Reshaping a nanobody against enoyl-CoA hydratase

The starting design is a 120-residue nanobody that sets all three CDR loops against a mostly helical surface of its target, enoyl-CoA hydratase from Corynebacterium. Every structure and outcome here is a computed prediction, untested by experiment.

Target sequence: MAQVEVRIDGPLMCVTVNRHEARNALSARMCDDITAALNNADEQARGTAAIRAVLIRSVGTTFCAGADLGSTAQCDGVAEVTQSDFHDSLTSMLESVVSCGVPVIADIQGPVVGAGMQLALSCDLRLVHHAAWFKVPAASLGFALDGWTINRAQCLLGGGWARSIFLGGATLSAPQAVAAGFALEIADSDAAIAYAHRIAGMAPLALRQLKAALNSADSDYELRGEARDLFEQCWASGDAREGQLARKQKRDPVFTGR

Starting nanobody: EVQLVESGGGLVQPGGSLRLSCTTSTSSFRRFILGWYRQAPGKQRELVASIYPGNYANYADSMKGRFTISRDNARNTVFLEMNNLTTEDTAVYYCNAGIRPYGGERENYWGQGTQVTVSS

Predicted structure:
């Protein structure tokens, strides 16, 4: 079975992440496959309006455990090139979800970590199962975050939760996600599919305009000044390498601030 | 600034084939939507084919089956394979690279164009 499966059910495109043996950690290939699906949906939305909503879901108990940096954790020189390709693939995926000309709904059955949170943030709407929770352990792993992720999280969760998650390492539970307005409700997969079909029954040009307008309101996300400089320093740091190495070796990292 | 350099145009007989190439020197080539457009004398510029990040290709209806777009991310190059050419394919062919960061305005970059002439 492909690790990213696409099924069309009338006006609904269902994108299924199926790498449950790795807790649905995203590879560059998986990001590229999701990107292709979303660009296909966007093209069909603009052309014939044949696709009117996208549902993203995962198989197994975890929605997405983050990035699969296995190949990038090999050699330092090779890892740098491969890691750049992964980050470009990840960024293209997130951009394709945000820019897609139809609403994108996430059916989140379980834990969401790191890059999985970025995927959840990129969607327009989220329904969560009771077992879902959200965590972004960037600081614990020595990783910096891009301006879009920071801005999007603040917009969708509010500044208090964004700081609690990014600086405080907090875990956001399913009830907390609903209370914050990040998720619509606690539901199951049948309810998420039914909701996606209700969205697909709405006026597609109106939904396209509303999504574009919402995205336009969120457009000032670029890192500037010291935040941009620190982003570059962080990814070039020994701490970022130590975080990756310690994770691979299943030990606690030892950070130096360099 | 993203710069695009087309090559591979020229004169070809009807029924012939050409391969256009477009090279860029950006470090983020994988993120671009790449495309080929053409403009025949007295006509408006029209899409021929585009290829998205993740390798989703889209073709104008009249080009399906004769033209193939592909990309080589390692060489920062996009190709247009044109087969079974007719005089109606005579035009200047333009390479386009576009990027739309997180639903913002698409930023477009254009090449200078390469002439394709199909005549006996």
């Amino acid at each position: 079975m492909a690790q990213v499966e696409v099924r069309i059910d009338g006006p609904l495109m269902c994108v299924t992440v199926n790498r449950h043996e790795a807790r649905n950690a995203l590879s560059a290939r998986m990001c590229d496959d999701i990107t292709a699906a979303l660009n296909n949906a966007d093209e069909q939305a603009r052309g014939t309006a044949a696709i009117r909503a996208v549902l993203i879901r995962s198989v197994g108990t975890t929605f997405c455990a983050g990035a699969d940096l296995g190949s990038t954790a090999q050699c330092d020189g090779v890892a740098e090139v491969t890691q750049s390709d992964f980050h470009d693939s990840l960024t293209s995926m997130l951009e394709s979800v945000v820019s897609c000309g139809v609403p994108v709904i996430a059916d989140i059955q379980g834990p969401v970590v790191g890059a999985g949170m970025q995927l959840a943030l990129s969607c327009d709407l989220r329904l969560v199962h009771h077992a879902a929770w959200f965590k972004v352990p960037a600081a614990s792993l020595g990783f910096a975050l891009d301006g879009w992720t920071i801005n999007r999280a603040q917009c969708l969760l509010g500044g208090g939760w964004a700081r609690s998650i990014f600086l405080g390492g907090a875990t956001l539970s399913a009830p907390q996600a609903v209370a914050a307005g990040f998720a619509l409700e606690i539901a199951d997969s049948d309810a998420a599919i039914a909701y996606a079909h209700r969205i697909a029954g709405m006026a597609p040009l109106a939904l396209r305009q509303l999504k574009a307008a919402l995205n336009s309101a969120d457009s000032d996300y670029e890192l500037r000044g010291e935040a941009r400089d620190l982003f570059e320093q962080c990814w070039a740091s020994g701490d970022a390498r130590e975080g990756q190495l310690a994770r691979k070796q299943k030990r606690d990292p030892v950070f130096t601030g360099r | 600034e993203v710069q695009l350099v087309e090559s591979g145009g020229g004169l070809v007989q009807p029924g012939g084939s050409l391969r256009l190439s477009c090279t860029t020197s950006t470090s983020s080539f994988r993120r671009f939507i790449l495309g080929w457009y053409r403009q025949a004398p007295g006509k408006q510029r029209e899409l021929v084919a585009s290829i998205y990040p993740g390798n989703y290709a889209n073709y104008a209806d009249s080009m399906k089956g004769r033209f193939t777009i592909s990309r080589d991310n390692a060489r920062n190059t996009v190709f247009l394979e044109m087969n079974n050419l007719t005089t109606e394919d005579t035009a200047v062919y333009y390479c386009n690279a576009g990027i739309r960061p997180y639903g913002g305005e698409r930023e477009n970059y254009w090449g200078q164009g390469t002439q394709v002439t199909v005549s006996s």

Numbering is sequential along each chain, with no antibody scheme. In CDR1, Arg30 and Arg31 form salt bridges with target Asp32 and Glu95, respectively. CDR2 gathers around target Asn39, while Tyr102 of CDR3 rests on a largely hydrophobic patch. All replacements are in the binder.

Binder Tyr56 lies against target Ala36, Asn39, Asn40 and Glu43. Is binding impaired by changing tyrosine 56 to phenylalanine?

Result: No, predicted binding is preserved. Phe56 touches the same residues, suggesting that the hydroxyl is dispensable. The starting design remains the running best.

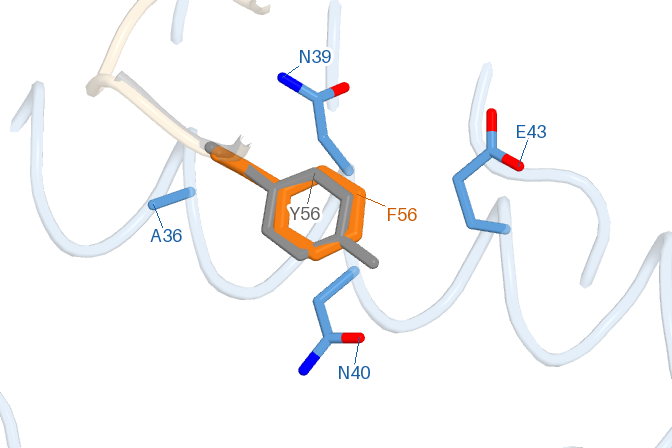
Tyrosine 56 to phenylalanine, with the old side chain gray, the new one orange, and target Ala36, Asn39, Asn40 and Glu43 blue. The close-ups each come from a single predicted structure, whose polar contacts are dashed; only those that persist from model to model count as bonds in the text.

Binder Pro101 has a backbone hydrogen bond to target Tyr221. What does changing proline 101 to tyrosine do to affinity?

Result: Nothing meaningful; computed affinity holds steady, and proline stays. The bond survives, as backbone interactions often do when a side chain changes.

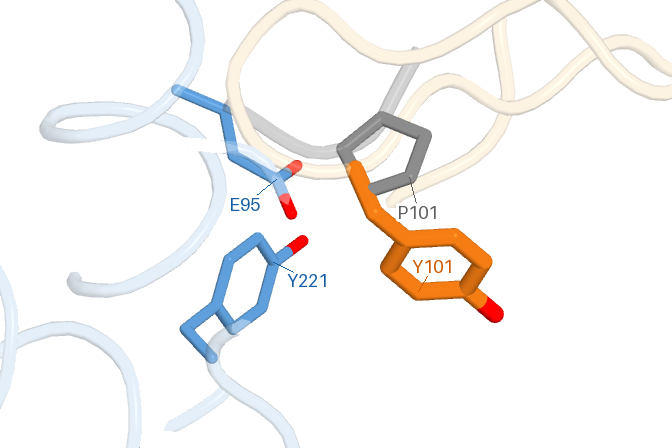
Proline 101 to tyrosine, beside target Glu95 and Tyr221.

Ala57 in CDR2 has no lasting contact with the target. If we change alanine 57 to isoleucine, should we expect improvement?

Result: Yes, improvement is expected, and this variant becomes the running best. Ile57 makes no consistent contact either, while binder Pro53 loses its packing against target Ser92 and binder Pro101 its bond to target Tyr221. The contacts do not explain the gain.

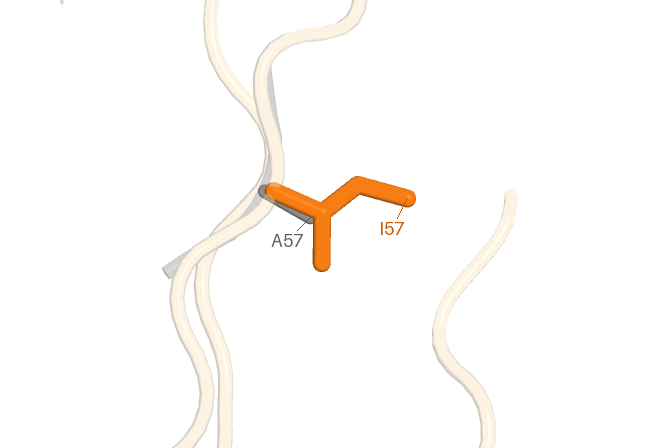
Alanine 57 to isoleucine, with no target residue near enough to draw.

Binder Arg30 pairs with target Asp32, lies against Asp85 and Asp88, and hydrogen-bonds to Ser89. Binder Tyr52 and Tyr56 both touch target Asn39 and Glu43, now hydrogen-bonding to Glu43 and Asn40, respectively. True or false: changing arginine 30 to lysine, tyrosine 52 to aspartate and tyrosine 56 to lysine would beat the running best?

Result: False, the variant is predicted to underperform badly and is dropped. It cannot be placed reliably on the target. Lost aromatic packing and an aspartate near target Glu43 are plausible causes, though no replacement is isolated.

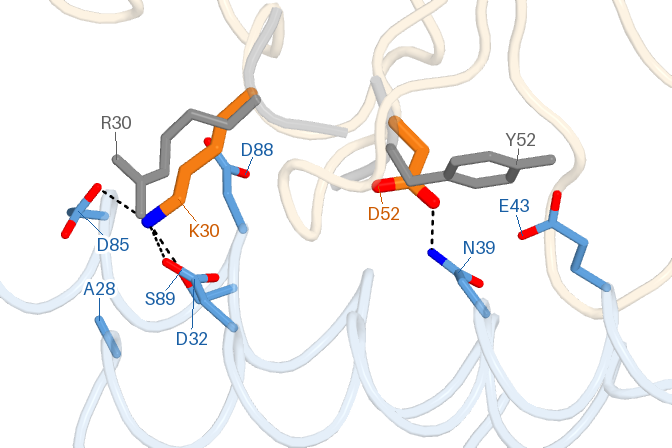
Arginine 30 to lysine and tyrosine 52 to aspartate, with target Asp32, Asn39, Glu43, Asp85, Asp88 and Ser89.

Binder Asn58 only grazes target Glu43. Is binding impaired by changing asparagine 58 to lysine?

Result: No, modelled binding is preserved, and the running best stands. Lys58 leans on target Glu43 and forms a salt bridge, whose benefit may be cancelled by the cost of stripping water from the charges.

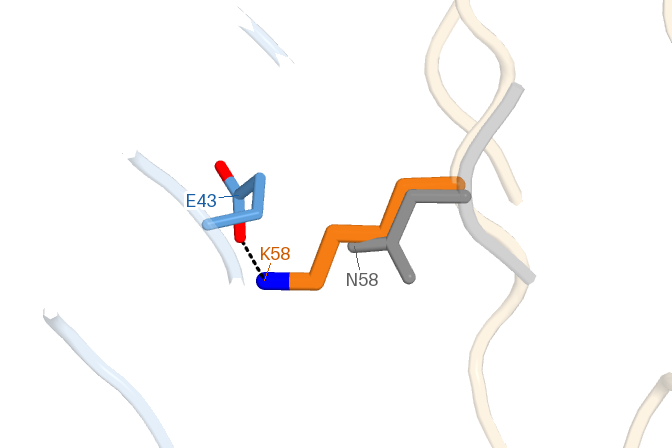
Asparagine 58 to lysine, beside target Glu43.

Binder Gly54 skims target Asp32, Thr35 and Ala36, and binder Asn58 skims Glu43. Binder Tyr102 nestles against target Leu94, Glu95, Val98, Trp148 and Tyr221. What do glycine 54 to serine, asparagine 58 to serine and tyrosine 102 to serine together do to affinity?

Result: They lower predicted affinity sharply, leaving no dependable binding arrangement, and are discarded. Serine cannot cover a hydrophobic patch as tyrosine does, making position 102 a likely, though unproven, cause.

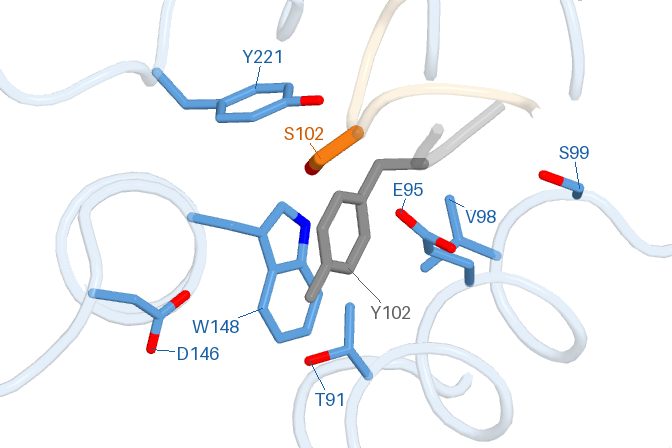
Tyrosine 102 to serine, overlaid on the earlier design's pose, with target Glu95, Val98, Trp148 and Tyr221.

With Ile57 present, binder Tyr56 hydrogen-bonds to target Asn40 on top of its original packing. If we now change tyrosine 56 to phenylalanine, should we expect improvement?

Result: No, expect no meaningful change; the running best stands. The ring keeps its neighbours but loses that bond, and binder Tyr52 loses its packing and hydrogen bond with target Glu43. These interactions seem to contribute little overall.

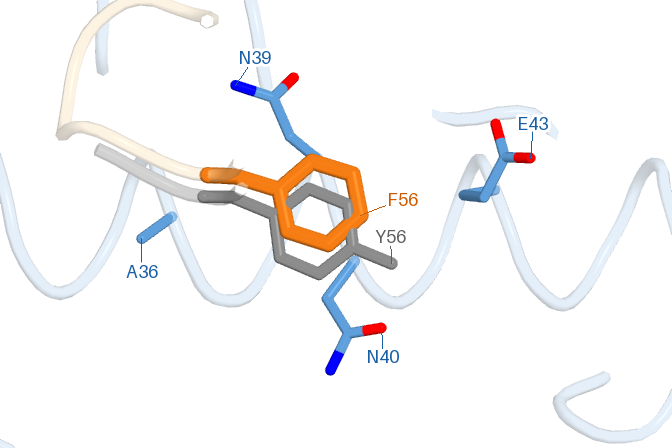
Tyrosine 56 to phenylalanine, against target Ala36, Asn39, Asn40 and Glu43.

Binder Pro53 has a backbone hydrogen bond to target Asn39, binder Tyr56 lies along the same helix, and binder Tyr102 covers the patch around target Trp148. True or false: changing proline 53 to tyrosine, tyrosine 56 to glutamine and tyrosine 102 to tryptophan would beat the running best?

Result: False, predicted binding is far poorer, and the variant is set aside. No convincing complex emerges. Losing proline may loosen CDR2, glutamine lacks a flat ring, and tryptophan may be too bulky, but these effects cannot be separated.

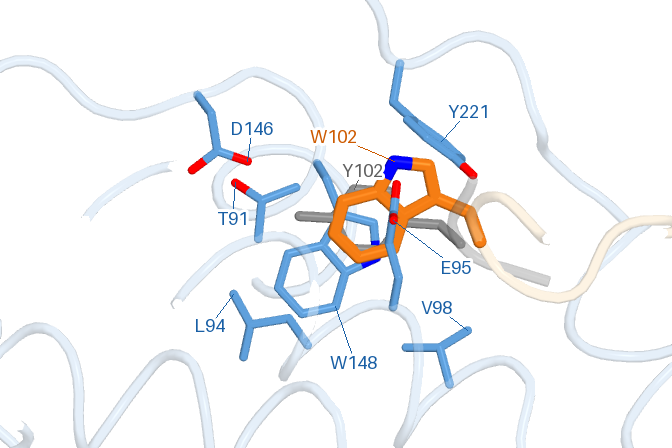
Tyrosine 102 to tryptophan, among target Leu94, Glu95, Val98, Trp148 and Tyr221.

Binder Pro101 now only brushes target Glu95 and Tyr221. Is binding impaired by changing proline 101 to lysine?

Result: No, binding is predicted to be preserved, and the running best is unchanged. Lys101 brushes the same residues without forming a salt bridge, so its charge apparently adds little.

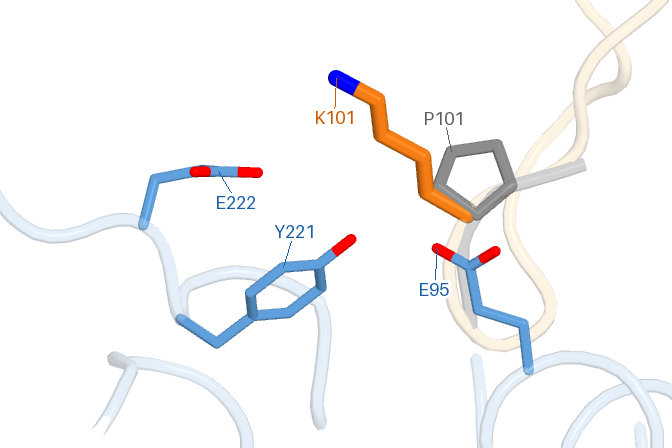
Proline 101 to lysine, near target Glu95, Tyr221 and Glu222.

Leu34 in CDR1 has no regular target contact. Binder Tyr56 rests on the helix bearing target Asn40, and binder Pro101 grazes target Glu95 and Tyr221. What do leucine 34 to methionine, tyrosine 56 to phenylalanine and proline 101 to lysine together do to affinity?

Result: They raise predicted affinity, and all three enter the running best. Phe56 keeps the ring's packing without the bond to target Asn40, Lys101 now settles against target Glu95, and Met34 has no stable target contact. Binder Asn58 gains a hydrogen bond to target Glu43, while binder Tyr52 stops packing there. Since Phe56 and Lys101 are each neutral alone, the gain may come from Met34 acting within the fold or from the combination.

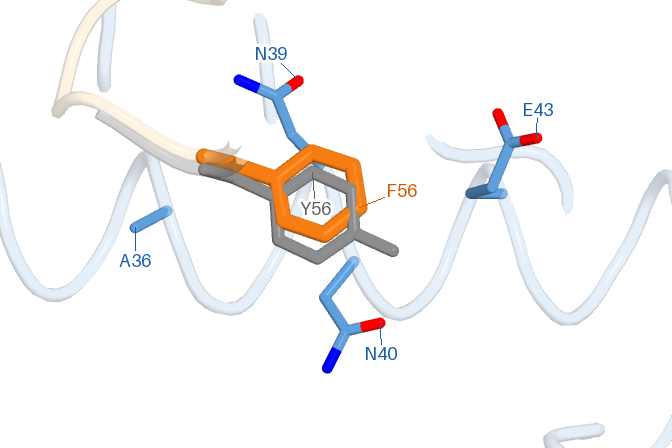
Tyrosine 56 to phenylalanine, alongside target Ala36, Asn39, Asn40 and Glu43.

Binder Ser28 lightly touches target Asp88, binder Arg30 now forms salt bridges with target Asp32 and Asp85, and binder Gly54 skims target Asp32, Thr35 and Ala36. If we change serine 28 to lysine, arginine 30 to lysine and glycine 54 to tyrosine, should we expect improvement?

Result: No, expect a steep decline. The variant has no trustworthy placement and is not kept. Lysine may fail to span the aspartates as arginine's broad guanidinium group does, and tyrosine may crowd the target helix.

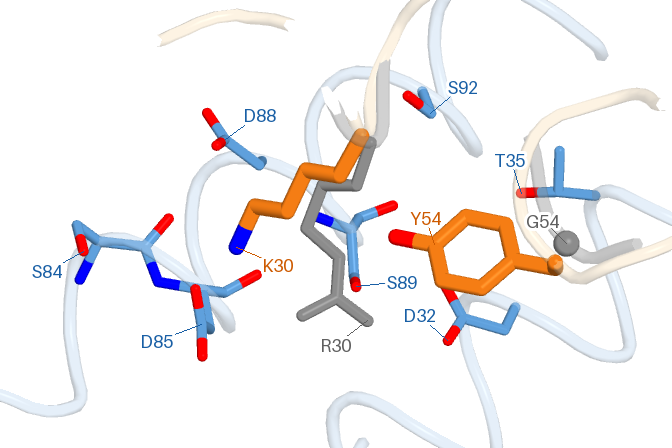
Glycine 54 to tyrosine and arginine 30 to lysine, overlaid on the earlier design's pose, with target Asp32, Thr35, Asp85 and Asp88.

Binder Asn58 hydrogen-bonds to target Glu43, whereas Phe32 in CDR1 and Glu105 in CDR3 lack persistent target contacts. True or false: changing phenylalanine 32 to tyrosine, asparagine 58 to serine and glutamate 105 to proline would beat the running best?

Result: True, the variant is predicted to outperform it and takes its place. Ser58 keeps the hydrogen bond, and neither Tyr32 nor Pro105 engages the target steadily, so the contacts leave the gain unexplained. Proline might stiffen CDR3, but no single replacement can be credited.

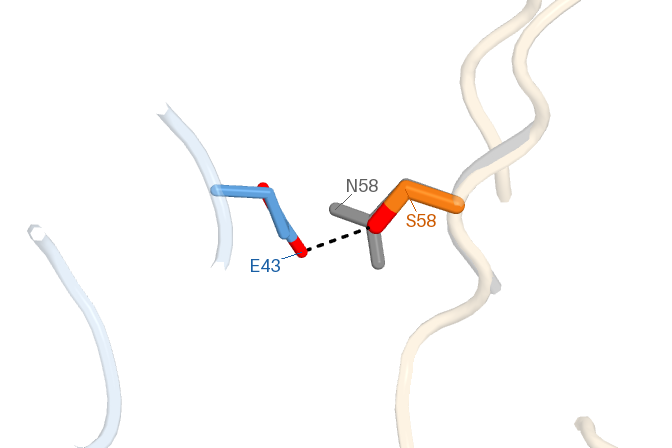
Asparagine 58 to serine, beside target Glu43.

Binder Ser27 grazes target Asp88, binder Arg100 rests on target Ser99 near the like-charged Arg46, and binder Tyr102 occupies the hydrophobic patch. Is binding impaired by changing serine 27 to arginine, arginine 100 to tyrosine and tyrosine 102 to histidine?

Result: Yes, modelled binding is severely impaired, with no reliable fit, and the running best stands. Any relief of charge repulsion may be outweighed by putting a smaller, more polar ring on the patch, although the other replacements could also hurt.

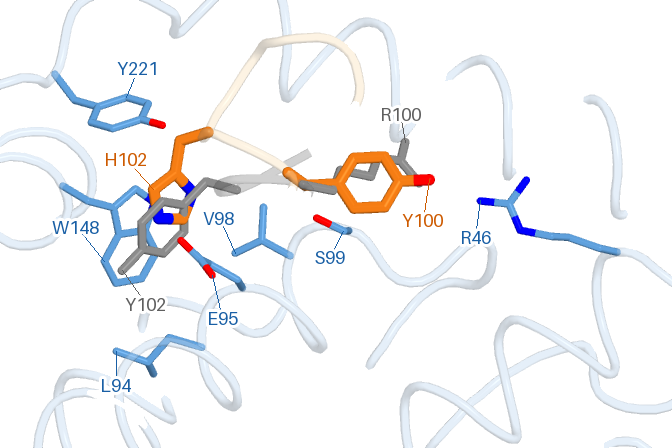
Tyrosine 102 to histidine and arginine 100 to tyrosine, overlaid on the earlier design's pose, with target Arg46, Val98, Ser99, Trp148 and Tyr221.

Binder Arg30 pairs with target Asp32 and Asp85, binder Gly54 skims the helix at target Thr35, and binder Gly103 has a backbone hydrogen bond to target Ser99. What do arginine 30 to lysine, glycine 54 to threonine and glycine 103 to leucine together do to affinity?

Result: They greatly lower computed affinity and are rejected. The variant's position on the target is uncertain. Side chains may not fit where the glycines sit, and lysine may weaken the salt bridges.

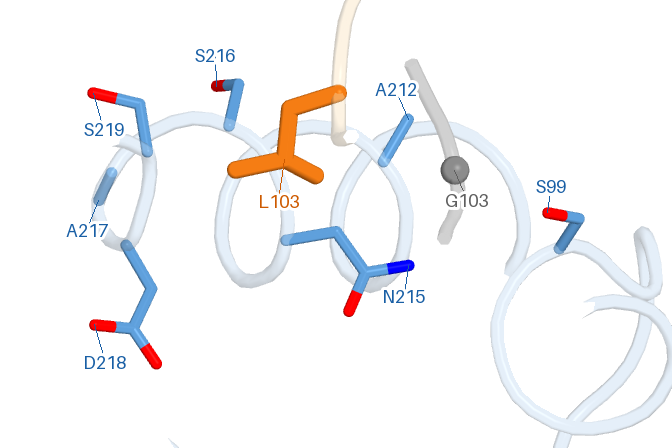
Glycine 103 to leucine, overlaid on the earlier design's pose, with target Ser99, Ala212, Asn215 and Ser216.

The best design overall carries Tyr32, Met34, Phe56, Ile57, Ser58, Lys101 and Pro105. It is predicted to bind far better than the start, with a confidently modelled interface.

Final nanobody: EVQLVESGGGLVQPGGSLRLSCTTSTSSFRRYIMGWYRQAPGKQRELVASIYPGNFISYADSMKGRFTISRDNARNTVFLEMNNLTTEDTAVYYCNAGIRKYGGPRENYWGQGTQVTVSS

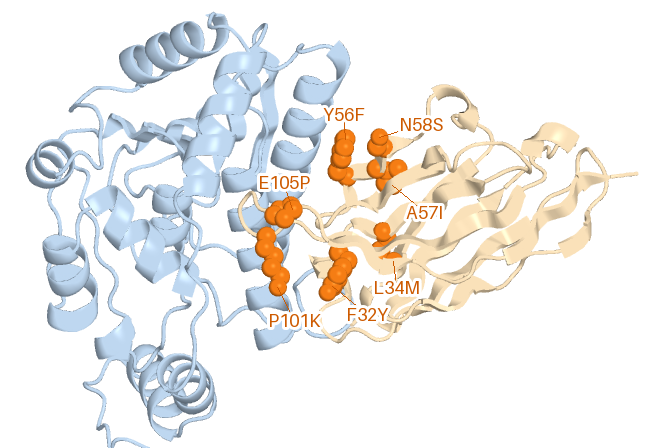
The final complex, with the target pale blue, the binder pale orange, and side chains that differ from the start as orange spheres.

Against this target, the predictions favor binder arginines at 30 and 31, facing target Asp32, Asp85 and Glu95, and tyrosine at 102 on the patch around target Val98 and Trp148. In CDR2 they favor Tyr52 and Pro53 beside target Asn39 and an aromatic ring at 56, its hydroxyl optional. Binder position 58 accepts several polar side chains, and 101 tolerates proline, tyrosine or lysine. Away from direct contact, they favor Ile57 and, within their combinations, Met34, Tyr32 and Pro105.

The predictions disfavor variants that swap binder Arg30 for lysine, replace Tyr102, remove the CDR2 aromatic rings, or enlarge Gly54 or Gly103. Each of these appears only alongside other replacements, so its individual cost is uncertain, but the favored designs avoid them all.